Engineer: The starting design is an antibody Fv against a bacterial HicB family protein.

Target sequence: MSFTAVYEPAAEGGFTCWVEEIPAAISEGDTIEEAESNLMNALKLVLECQRELSDQTRSPASLKRSLELAAA

Starting design: VH: DVQLVESGGGLVQPGGSRKLSCAASGFTFRTSFMHWVRQAPEKGLEWVAYIRNGTDTEYYADTVKGRFTISRDNPKNTLFLQMTSLRSEDTAMYYCARMNLFVVAFKRSREVWGAGTTVTVSS VL: DIQLTQSPASLAVSLGQRVTISCRASESVTLLDYNFLQWYQQKPGQPPKLLIYAASNLASGVPARFSGSGSGTDFSLNIHPVEEDDIAMYFCQQDLLFSITFGGGTKLEIK

Predicted complex (target, then binder):
Amino acid sequence: MSFTAVYEPAAEGGFTCWVEEIPAAISEGDTIEEAESNLMNALKLVLECQRELSDQTRSPASLKRSLELAAA
Amino acid sequence: DVQLVESGGGLVQPGGSRKLSCAASGFTFRTSFMHWVRQAPEKGLEWVAYIRNGTDTEYYADTVKGRFTISRDNPKNTLFLQMTSLRSEDTAMYYCARMNLFVVAFKRSREVWGAGTTVTVSS
Amino acid sequence: DIQLTQSPASLAVSLGQRVTISCRASESVTLLDYNFLQWYQQKPGQPPKLLIYAASNLASGVPARFSGSGSGTDFSLNIHPVEEDDIAMYFCQQDLLFSITFGGGTKLEIK
């Protein structure tokens, strides 16, 4: 499974970008290549922040199990 | 160029309501995380609320939850803060800001703040 | 919510001296080696301006006499040499876990 990156020219120059499936992951760059590299890092951080938030709010009675998505 | 202009401040009585506006120009508004941050006289900064890009998901500080509503009108490049049940503790300069979260290794040169609008809650 | 405690609350120094402002978080603001800690400058009558992001990176246009350091719960902003233009309030800010808090601020004055 993959994510979809969207790039949009910014009025002040360069690009704004975000992950359509995970809108909290947003970044920017002077070129598409720079914006993509920054977006990959932002996506990693957003996902880890989501895991940490879940760990903090989860009921003590809950169970965790890993899910592995097959390659599309 | 890039600019944020707040309006709608003024004097209001406790228990009253007020709606602030923030006009944006010079950047792509609809894809930006937009914030309200306030500062009471002679005090520090307090984050109030933000609204995410694309989904208009809203987040609030506990001190304003249930009383304030952040919203945006993307075609008009305008951010709003609807305030109700105002208290004296809400007296502050209210800043509009563009501020993305979870940004790694990019220059943050695109963070923008307005000059603010003052709300005074007094009987 | 993560509380940020700044010290000192205020200070006055002579031009050219070194200033160190500390910010302590009630819990770690470091995740995957990224520090979710920023420093802002607010000059009298102006909105805040970003100085430092991710603990140690200078924002665009910020002079090299500003620097930031720290990780986990303990962070510092350093100014050396202090110039008259540095008269301002300084705030730390964290944005871990989709919430935002600011420190109480530090007022810098020149003797």

How does it sit?

Analyst: The light chain lies along the target's helical stretch from K44 to L53, joined by heavy-chain F102. Heavy-chain CDR-H1 and CDR-H2 cover target W18, A24 and I26, while heavy-chain arginines pair with target E8, E12 and E28. Numbering runs sequentially along each chain. All structures and binding outcomes here are predictions from modeled interfaces, not measurements.

Engineer: Take heavy-chain T31I+S32H+R52W with light-chain Y34H. T31 rests on target W18, R52 on A24 and Y34 on L45, while S32 has no steady partner.

Analyst: Predicted affinity increases, and this becomes the working design. I31 covers target T16 and W18, H32 reaches I26, W52 spans P23 and A24, and H34 keeps L45. Heavy-chain T28 gains a hydrogen bond to target E8, while R30 and R110 lose salt bridges. Fuller coverage of a largely nonpolar patch probably helps, though no substitution can take the credit alone.

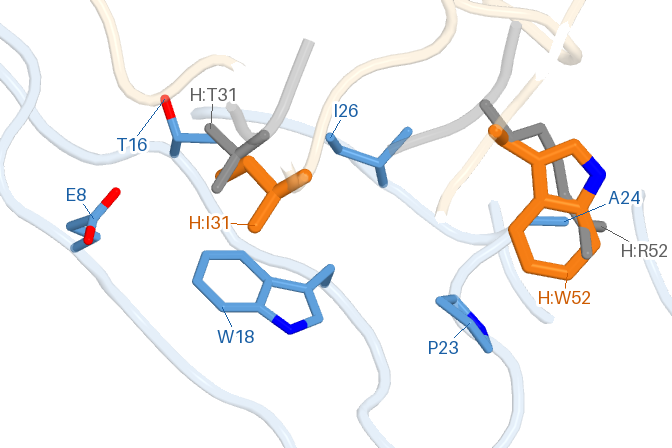
Heavy-chain T31I and R52W near target W18, P23 and A24, with old side chains gray, new ones orange and target residues blue. Dashes in these pictures mark polar contacts in a single prediction; only those that persist from model to model count as bonds in the text.

Engineer: What about heavy-chain F102I, in CDR-H3? The phenylalanine lies against target V46 and C49.

Analyst: The substitution increases predicted affinity and joins the working design. I102 keeps both partners and adds L45, so a compact, branched side chain seems to fit this helix better. Nearby, heavy-chain A105 gains target N38, and the K107 backbone hydrogen-bonds to target E28.

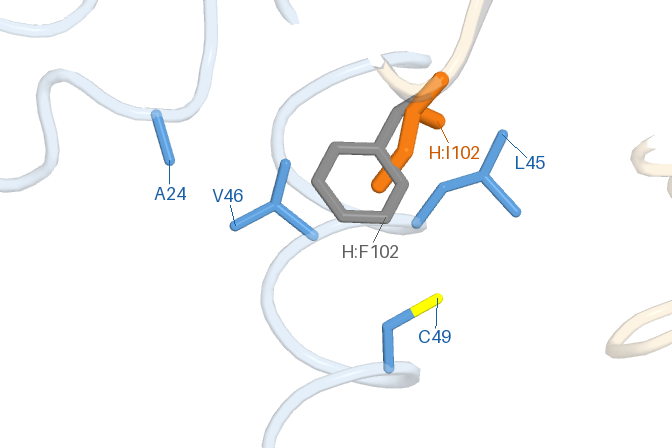
Heavy-chain F102I beside target L45, V46 and C49.

Engineer: Consider heavy-chain R98N+K107R with light-chain L97M+F98V. R98 pairs with target E12, K107 meets E28 and E34, L97 touches C49 and E52, and F98 covers V46, C49 and Q50.

Analyst: Predicted affinity decreases sharply. The mutant has no reliable pose, so its contacts cannot be read. Disturbing charged and nonpolar contacts together may be too much.

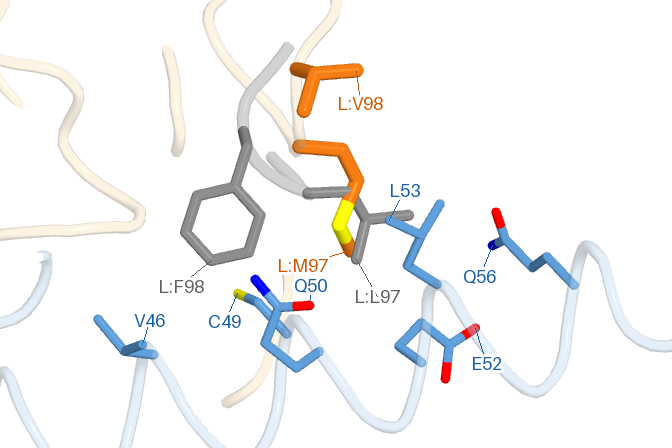
Light-chain L97M and F98V with target V46, C49, Q50 and E52.

Engineer: And heavy-chain I102E+V104G+A105L+K107V? I102 sits on target L45, V46 and C49, V104 on N38, N41 and A42, and A105 on N38. K107 engages E28 and E34.

Analyst: This mutant shows a decrease in predicted affinity. E102, G104 and L105 only graze the target, and V107 touches E28 but loses the hydrogen bond and the E34 salt bridge. Putting a charge against nonpolar residues and removing the valine side chain are both plausible costs.

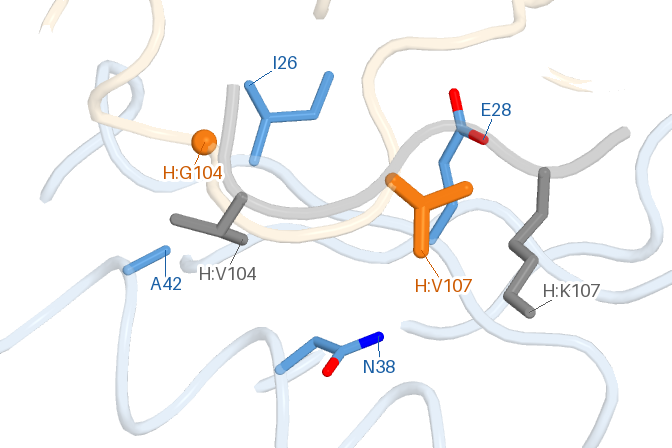
Heavy-chain K107V and V104G near target E28, N38 and A42, with the old binder overlaid on the new pose.

Engineer: How about heavy-chain R98L+R108A+S109L with light-chain L32Y? R98 pairs with target E12, and R108 with D30 while touching E12 and G13. S109 skims the surface, and L32 lies across K44, L45 and E48.

Analyst: Predicted affinity decreases. L98 and A108 have no lasting contacts, while L109 meets target E12. Y32 hydrogen-bonds to the E48 backbone but leaves K44 and L45, and light-chain L31 shifts to target E52. Several losses coincide, so the cause stays open.

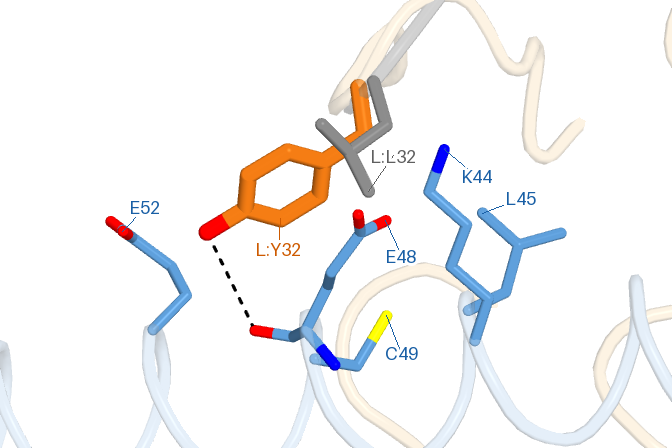
Light-chain L32Y with target K44, L45 and E48.

Engineer: What happens with heavy-chain A105P+S109D? A105 touches target N38, and S109 brushes A10, E12, T16 and E28.

Analyst: There is a decrease in predicted affinity. P105 hardly reaches N38 and D109 has no steady partner. Heavy-chain K107 also loses target E28, and I102 loses C49. Proline may distort the loop, and aspartate may be repelled by the target's glutamates.

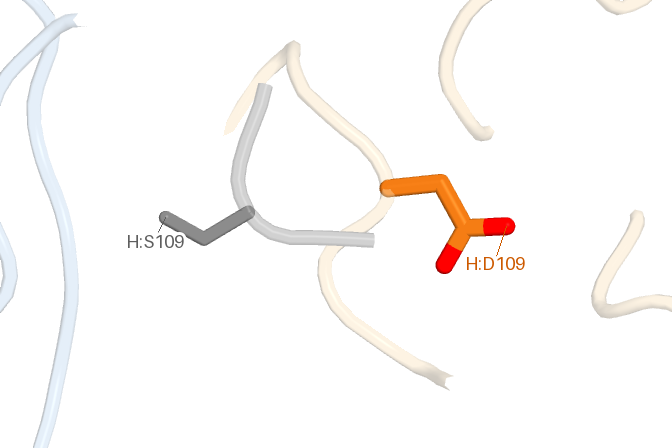
Heavy-chain S109D, with the old binder overlaid on the new pose and no target residue near enough to draw.

Engineer: Take heavy-chain T28I with light-chain F98Y. T28 hydrogen-bonds to target E8, and F98 covers V46, C49 and Q50.

Analyst: Together they decrease predicted affinity. I28 still touches E8 but has no hydroxyl to bond with it. Y98 keeps C49 and hydrogen-bonds to the V46 backbone, but loses Q50. The new bond apparently fails to repay those losses.

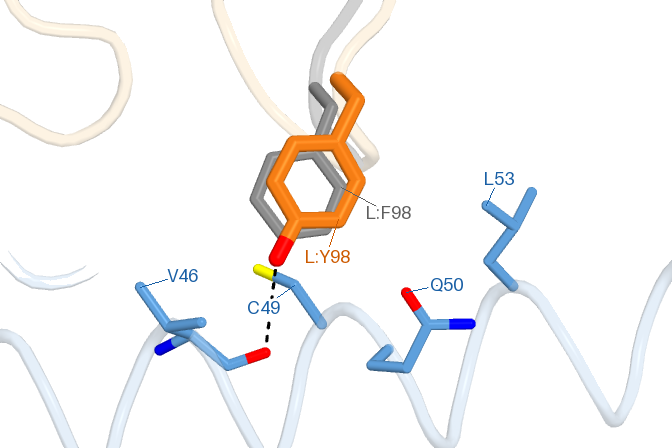
Light-chain F98Y among target V46, C49 and Q50.

Engineer: And light-chain L32F alone? This CDR-L1 leucine contacts target K44, L45 and E48.

Analyst: Predicted affinity is about the same, and the working design keeps leucine. F32 moves along the helix to E48, C49 and E52, while light-chain L31 loses target E48 and C49. The ring seems to take over its neighbor's place with no net gain.

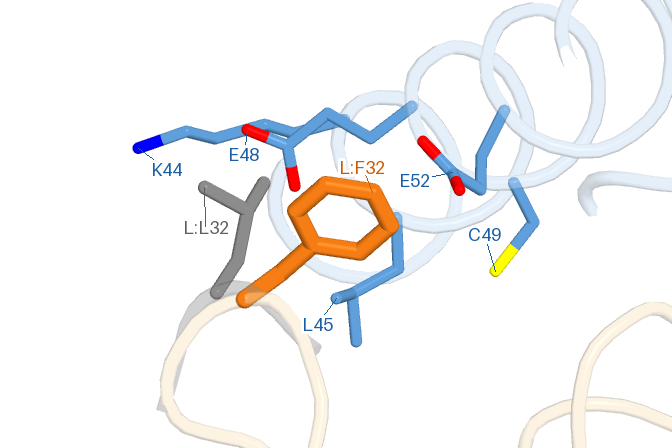
Light-chain L32F along target E48, C49 and E52.

Engineer: Consider heavy-chain I31W+A105Q+K107N with light-chain F98W. I31 touches target W18, A105 touches N38, K107 engages E28 and E34, and F98 covers V46, C49 and Q50.

Analyst: For this combination, predicted affinity decreases. W31 adds target P23, but Q105 makes only glancing contacts and W98 loses Q50. N107 keeps the backbone bond to E28 without the E34 salt bridge. The lost charge and the bulkier rings are possible causes.

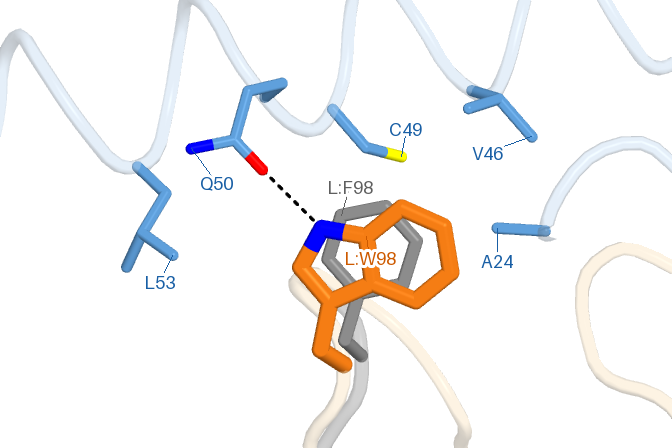
Light-chain F98W near target V46, C49 and Q50.

Engineer: What about heavy-chain N100I+R108I+S109P with light-chain L32N? N100 rests on target I26, R108 meets E12, G13 and D30, S109 skims the surface, and L32 spans K44, L45 and E48.

Analyst: Predicted affinity decreases here. I100 only grazes I26, I108 keeps E12 and G13 but loses D30, and P109 has no steady contact. N32 hydrogen-bonds to E48 yet leaves K44 and L45. Reduced packing or a loop constrained by proline could be responsible.

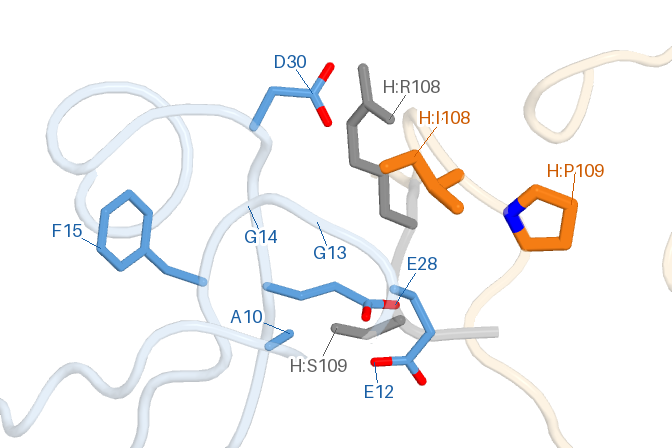
Heavy-chain R108I and S109P near target E12, G13 and D30.

Engineer: How does heavy-chain R108K fare? The arginine touches target E12 and G13 and forms a salt bridge with D30.

Analyst: Predicted affinity holds roughly steady, and the working design keeps arginine. K108 makes no lasting contact, which suggests those interactions contribute little, although the retained positive charge may still suit this acidic surface.

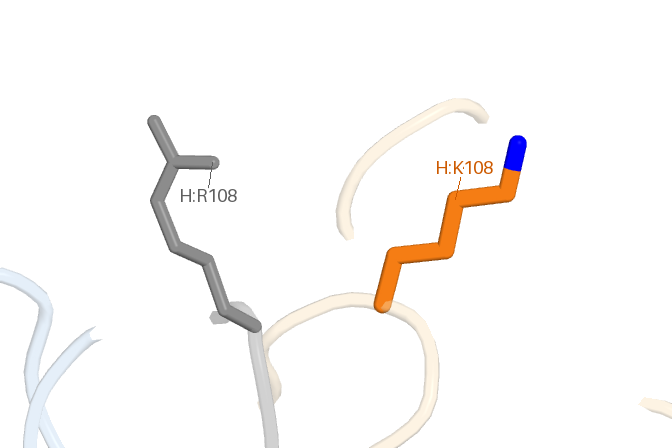
Heavy-chain R108K, with the old binder overlaid on the new pose and no target residue within drawing range.

Engineer: And heavy-chain F33Y, in CDR-H1? F33 lies on target A24 and I26.

Analyst: It leaves predicted affinity essentially unchanged and is not carried forward. Y33 keeps both partners, adds P23 and hydrogen-bonds to the A24 backbone. However, heavy-chain W52 loses target A24, I102 loses C49 and A105 loses N38, so gains and losses probably cancel.

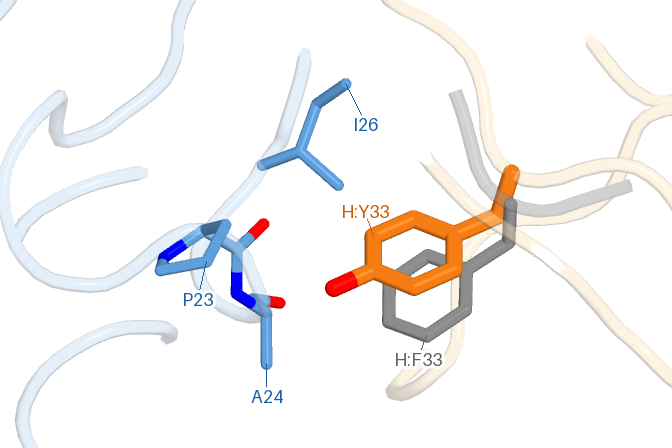
Heavy-chain F33Y beside target P23, A24 and I26.

Engineer: Take light-chain L31R+L97N. L31 touches target E48 and C49, and L97 touches C49 and E52.

Analyst: Predicted affinity scarcely changes, so both leucines stay. R31 forms a salt bridge with target E52 and N97 hydrogen-bonds to it, while both leave C49. Polar pairing seems an even trade for nonpolar contact here.

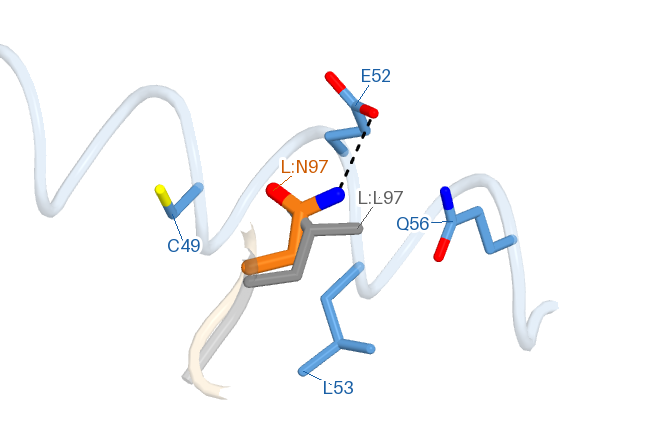
Light-chain L97N near target C49 and E52.

Engineer: What about light-chain F98L alone? This CDR-L3 ring covers target V46, C49 and Q50.

Analyst: The change decreases predicted affinity. L98 keeps only C49, and heavy-chain I102 loses its own contact with that residue. Leucine is probably too small to fill the site. This isolates the value of phenylalanine, whose replacement may also have hurt the earlier mutants.

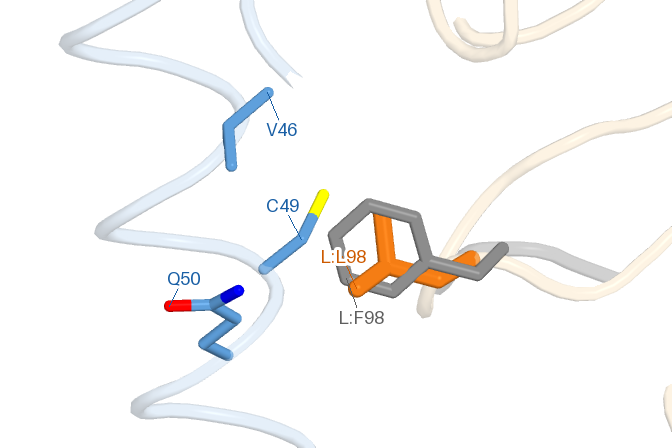
Light-chain F98L with target V46, C49 and Q50.

Engineer: Consider heavy-chain T28V with light-chain L31T. T28 hydrogen-bonds to target E8, and L31 rests on E48 and C49.

Analyst: Predicted affinity decreases with this pair. V28 touches E8 without bonding, and T31 trades its old partners for a hydrogen bond to E52. Both mutants lacking the heavy-chain T28 hydroxyl decline, hinting that it matters, though neither isolates it.

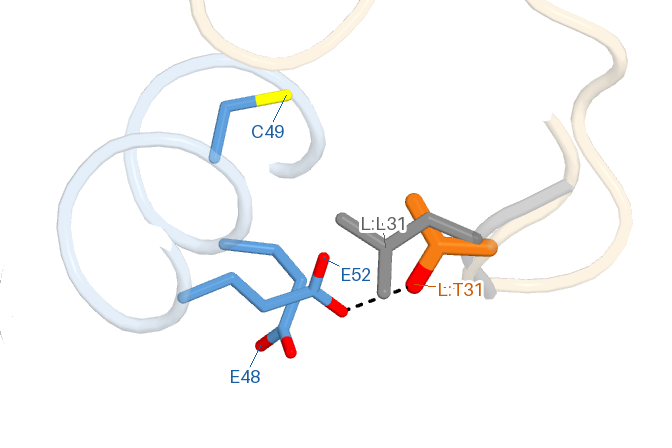
Light-chain L31T near target E48, C49 and E52.

Engineer: And heavy-chain R98L with light-chain L96Y? R98 forms a salt bridge with target E12, and L96 has no steady partner.

Analyst: Predicted affinity increases, and both substitutions enter the working design. L98 has no lasting target contact and Y96 only brushes E52, so the contacts do not explain the gain. The R98 salt bridge appears dispensable, and R98L need not have caused the earlier decrease.

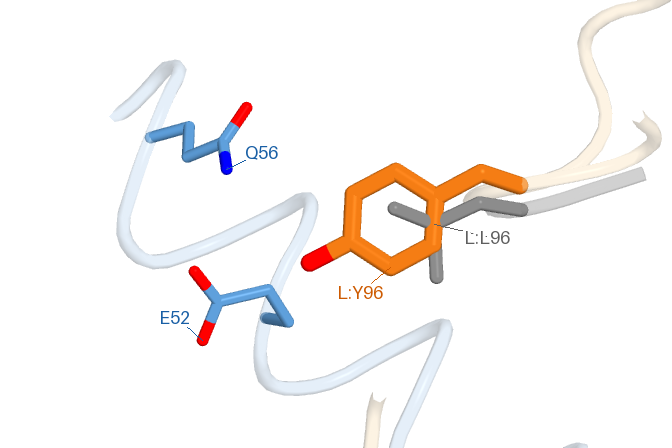
Light-chain L96Y near target E52 and Q56.

Engineer: How about heavy-chain N53W+K107Y+R110N with light-chain L97W? N53 grazes target P23, and K107 bonds to E28, D30 and E34. R110 engages E12, F15 and E28, while L97 touches C49, E52 and L53.

Analyst: The decrease in predicted affinity is large, and the pose shifts. W53 gains target W18 and a bond to P23, and Y107 bonds to the E28 and G29 backbone. But the salt bridges disappear, N110 hardly reaches E12, W97 moves to Q56, and heavy-chain I102 leaves target L45 and V46. The new contacts probably cannot replace the charged anchors and helix packing.

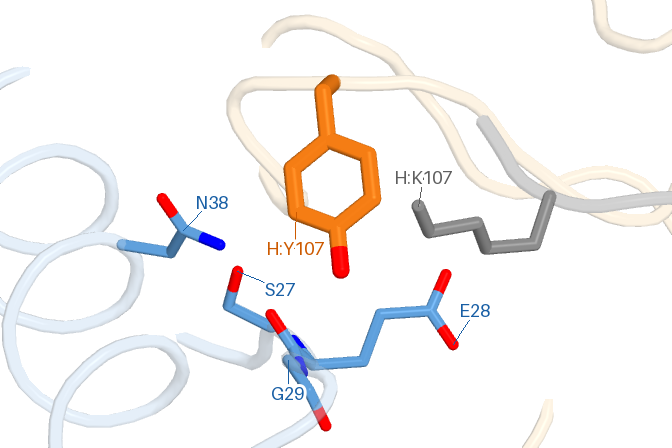
Heavy-chain K107Y near target E28, G29 and N38, with the old binder overlaid on the new pose.

Engineer: Take heavy-chain R30G with light-chain F36R. R30 brushes target W18, and F36 lies against C49.

Analyst: This mutant decreases predicted affinity. Neither new residue holds a contact, and light-chain F98 loses target Q50. Since R30 was only loosely engaged, the likelier cost is replacing a nonpolar ring with a charge beside the helix.

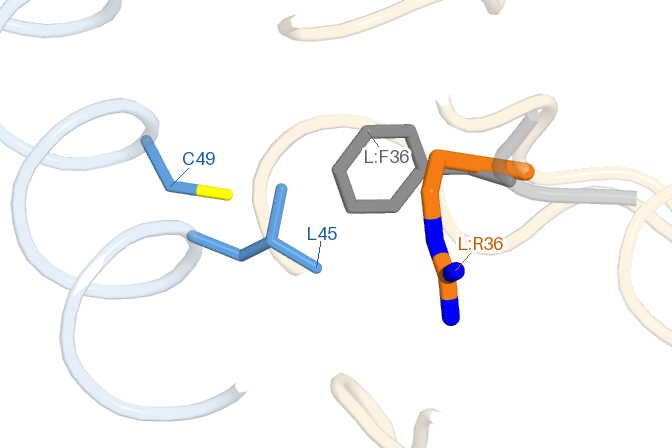
Light-chain F36R near target L45 and C49.

Engineer: Which design comes out best overall?

Analyst: The one carrying heavy-chain T31I+S32H+R52W+R98L+F102I and light-chain Y34H+L96Y. Its predicted affinity increases greatly over the start, and its modeled interface is confident.

Final design: VH: DVQLVESGGGLVQPGGSRKLSCAASGFTFRIHFMHWVRQAPEKGLEWVAYIWNGTDTEYYADTVKGRFTISRDNPKNTLFLQMTSLRSEDTAMYYCALMNLIVVAFKRSREVWGAGTTVTVSS VL: DIQLTQSPASLAVSLGQRVTISCRASESVTLLDHNFLQWYQQKPGQPPKLLIYAASNLASGVPARFSGSGSGTDFSLNIHPVEEDDIAMYFCQQDYLFSITFGGGTKLEIK

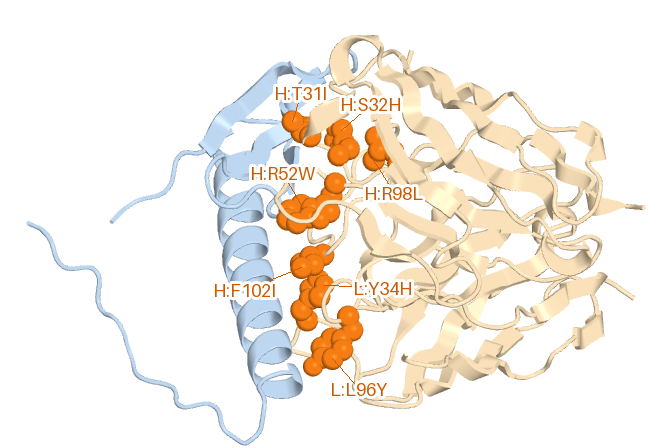
The whole final complex, with the target pale blue, the binder pale orange and side chains that differ from the start as orange spheres.

Engineer: So what does this target want from a binder?

Analyst: The predictions favor well-fitted nonpolar side chains around target L45, V46 and C49. Single substitutions support isoleucine over phenylalanine at heavy-chain 102 and phenylalanine over leucine at light-chain 98. Light-chain L31, L32, H34, F36 and L97 complete that face, with room for polar partners of target E52. Small heavy-chain V104 and A105 fit near target N38.

Heavy-chain I31, F33, W52 and N100 cover the patch at target W18, P23, A24 and I26. For the acidic surface, the predictions favor keeping heavy-chain K107 by target D30 and E34, R110 by E12, and the T28 hydroxyl by E8, although that evidence comes from combined substitutions.

The same caution applies to what they disfavor: charge at heavy-chain 102 or light-chain 36, glycine at heavy-chain 104, proline at heavy-chain 105 or 109, and tryptophan at light-chain 97 or 98. Avoid trading snug packing for an extra hydrogen bond, since such exchanges at best leave predicted affinity about the same.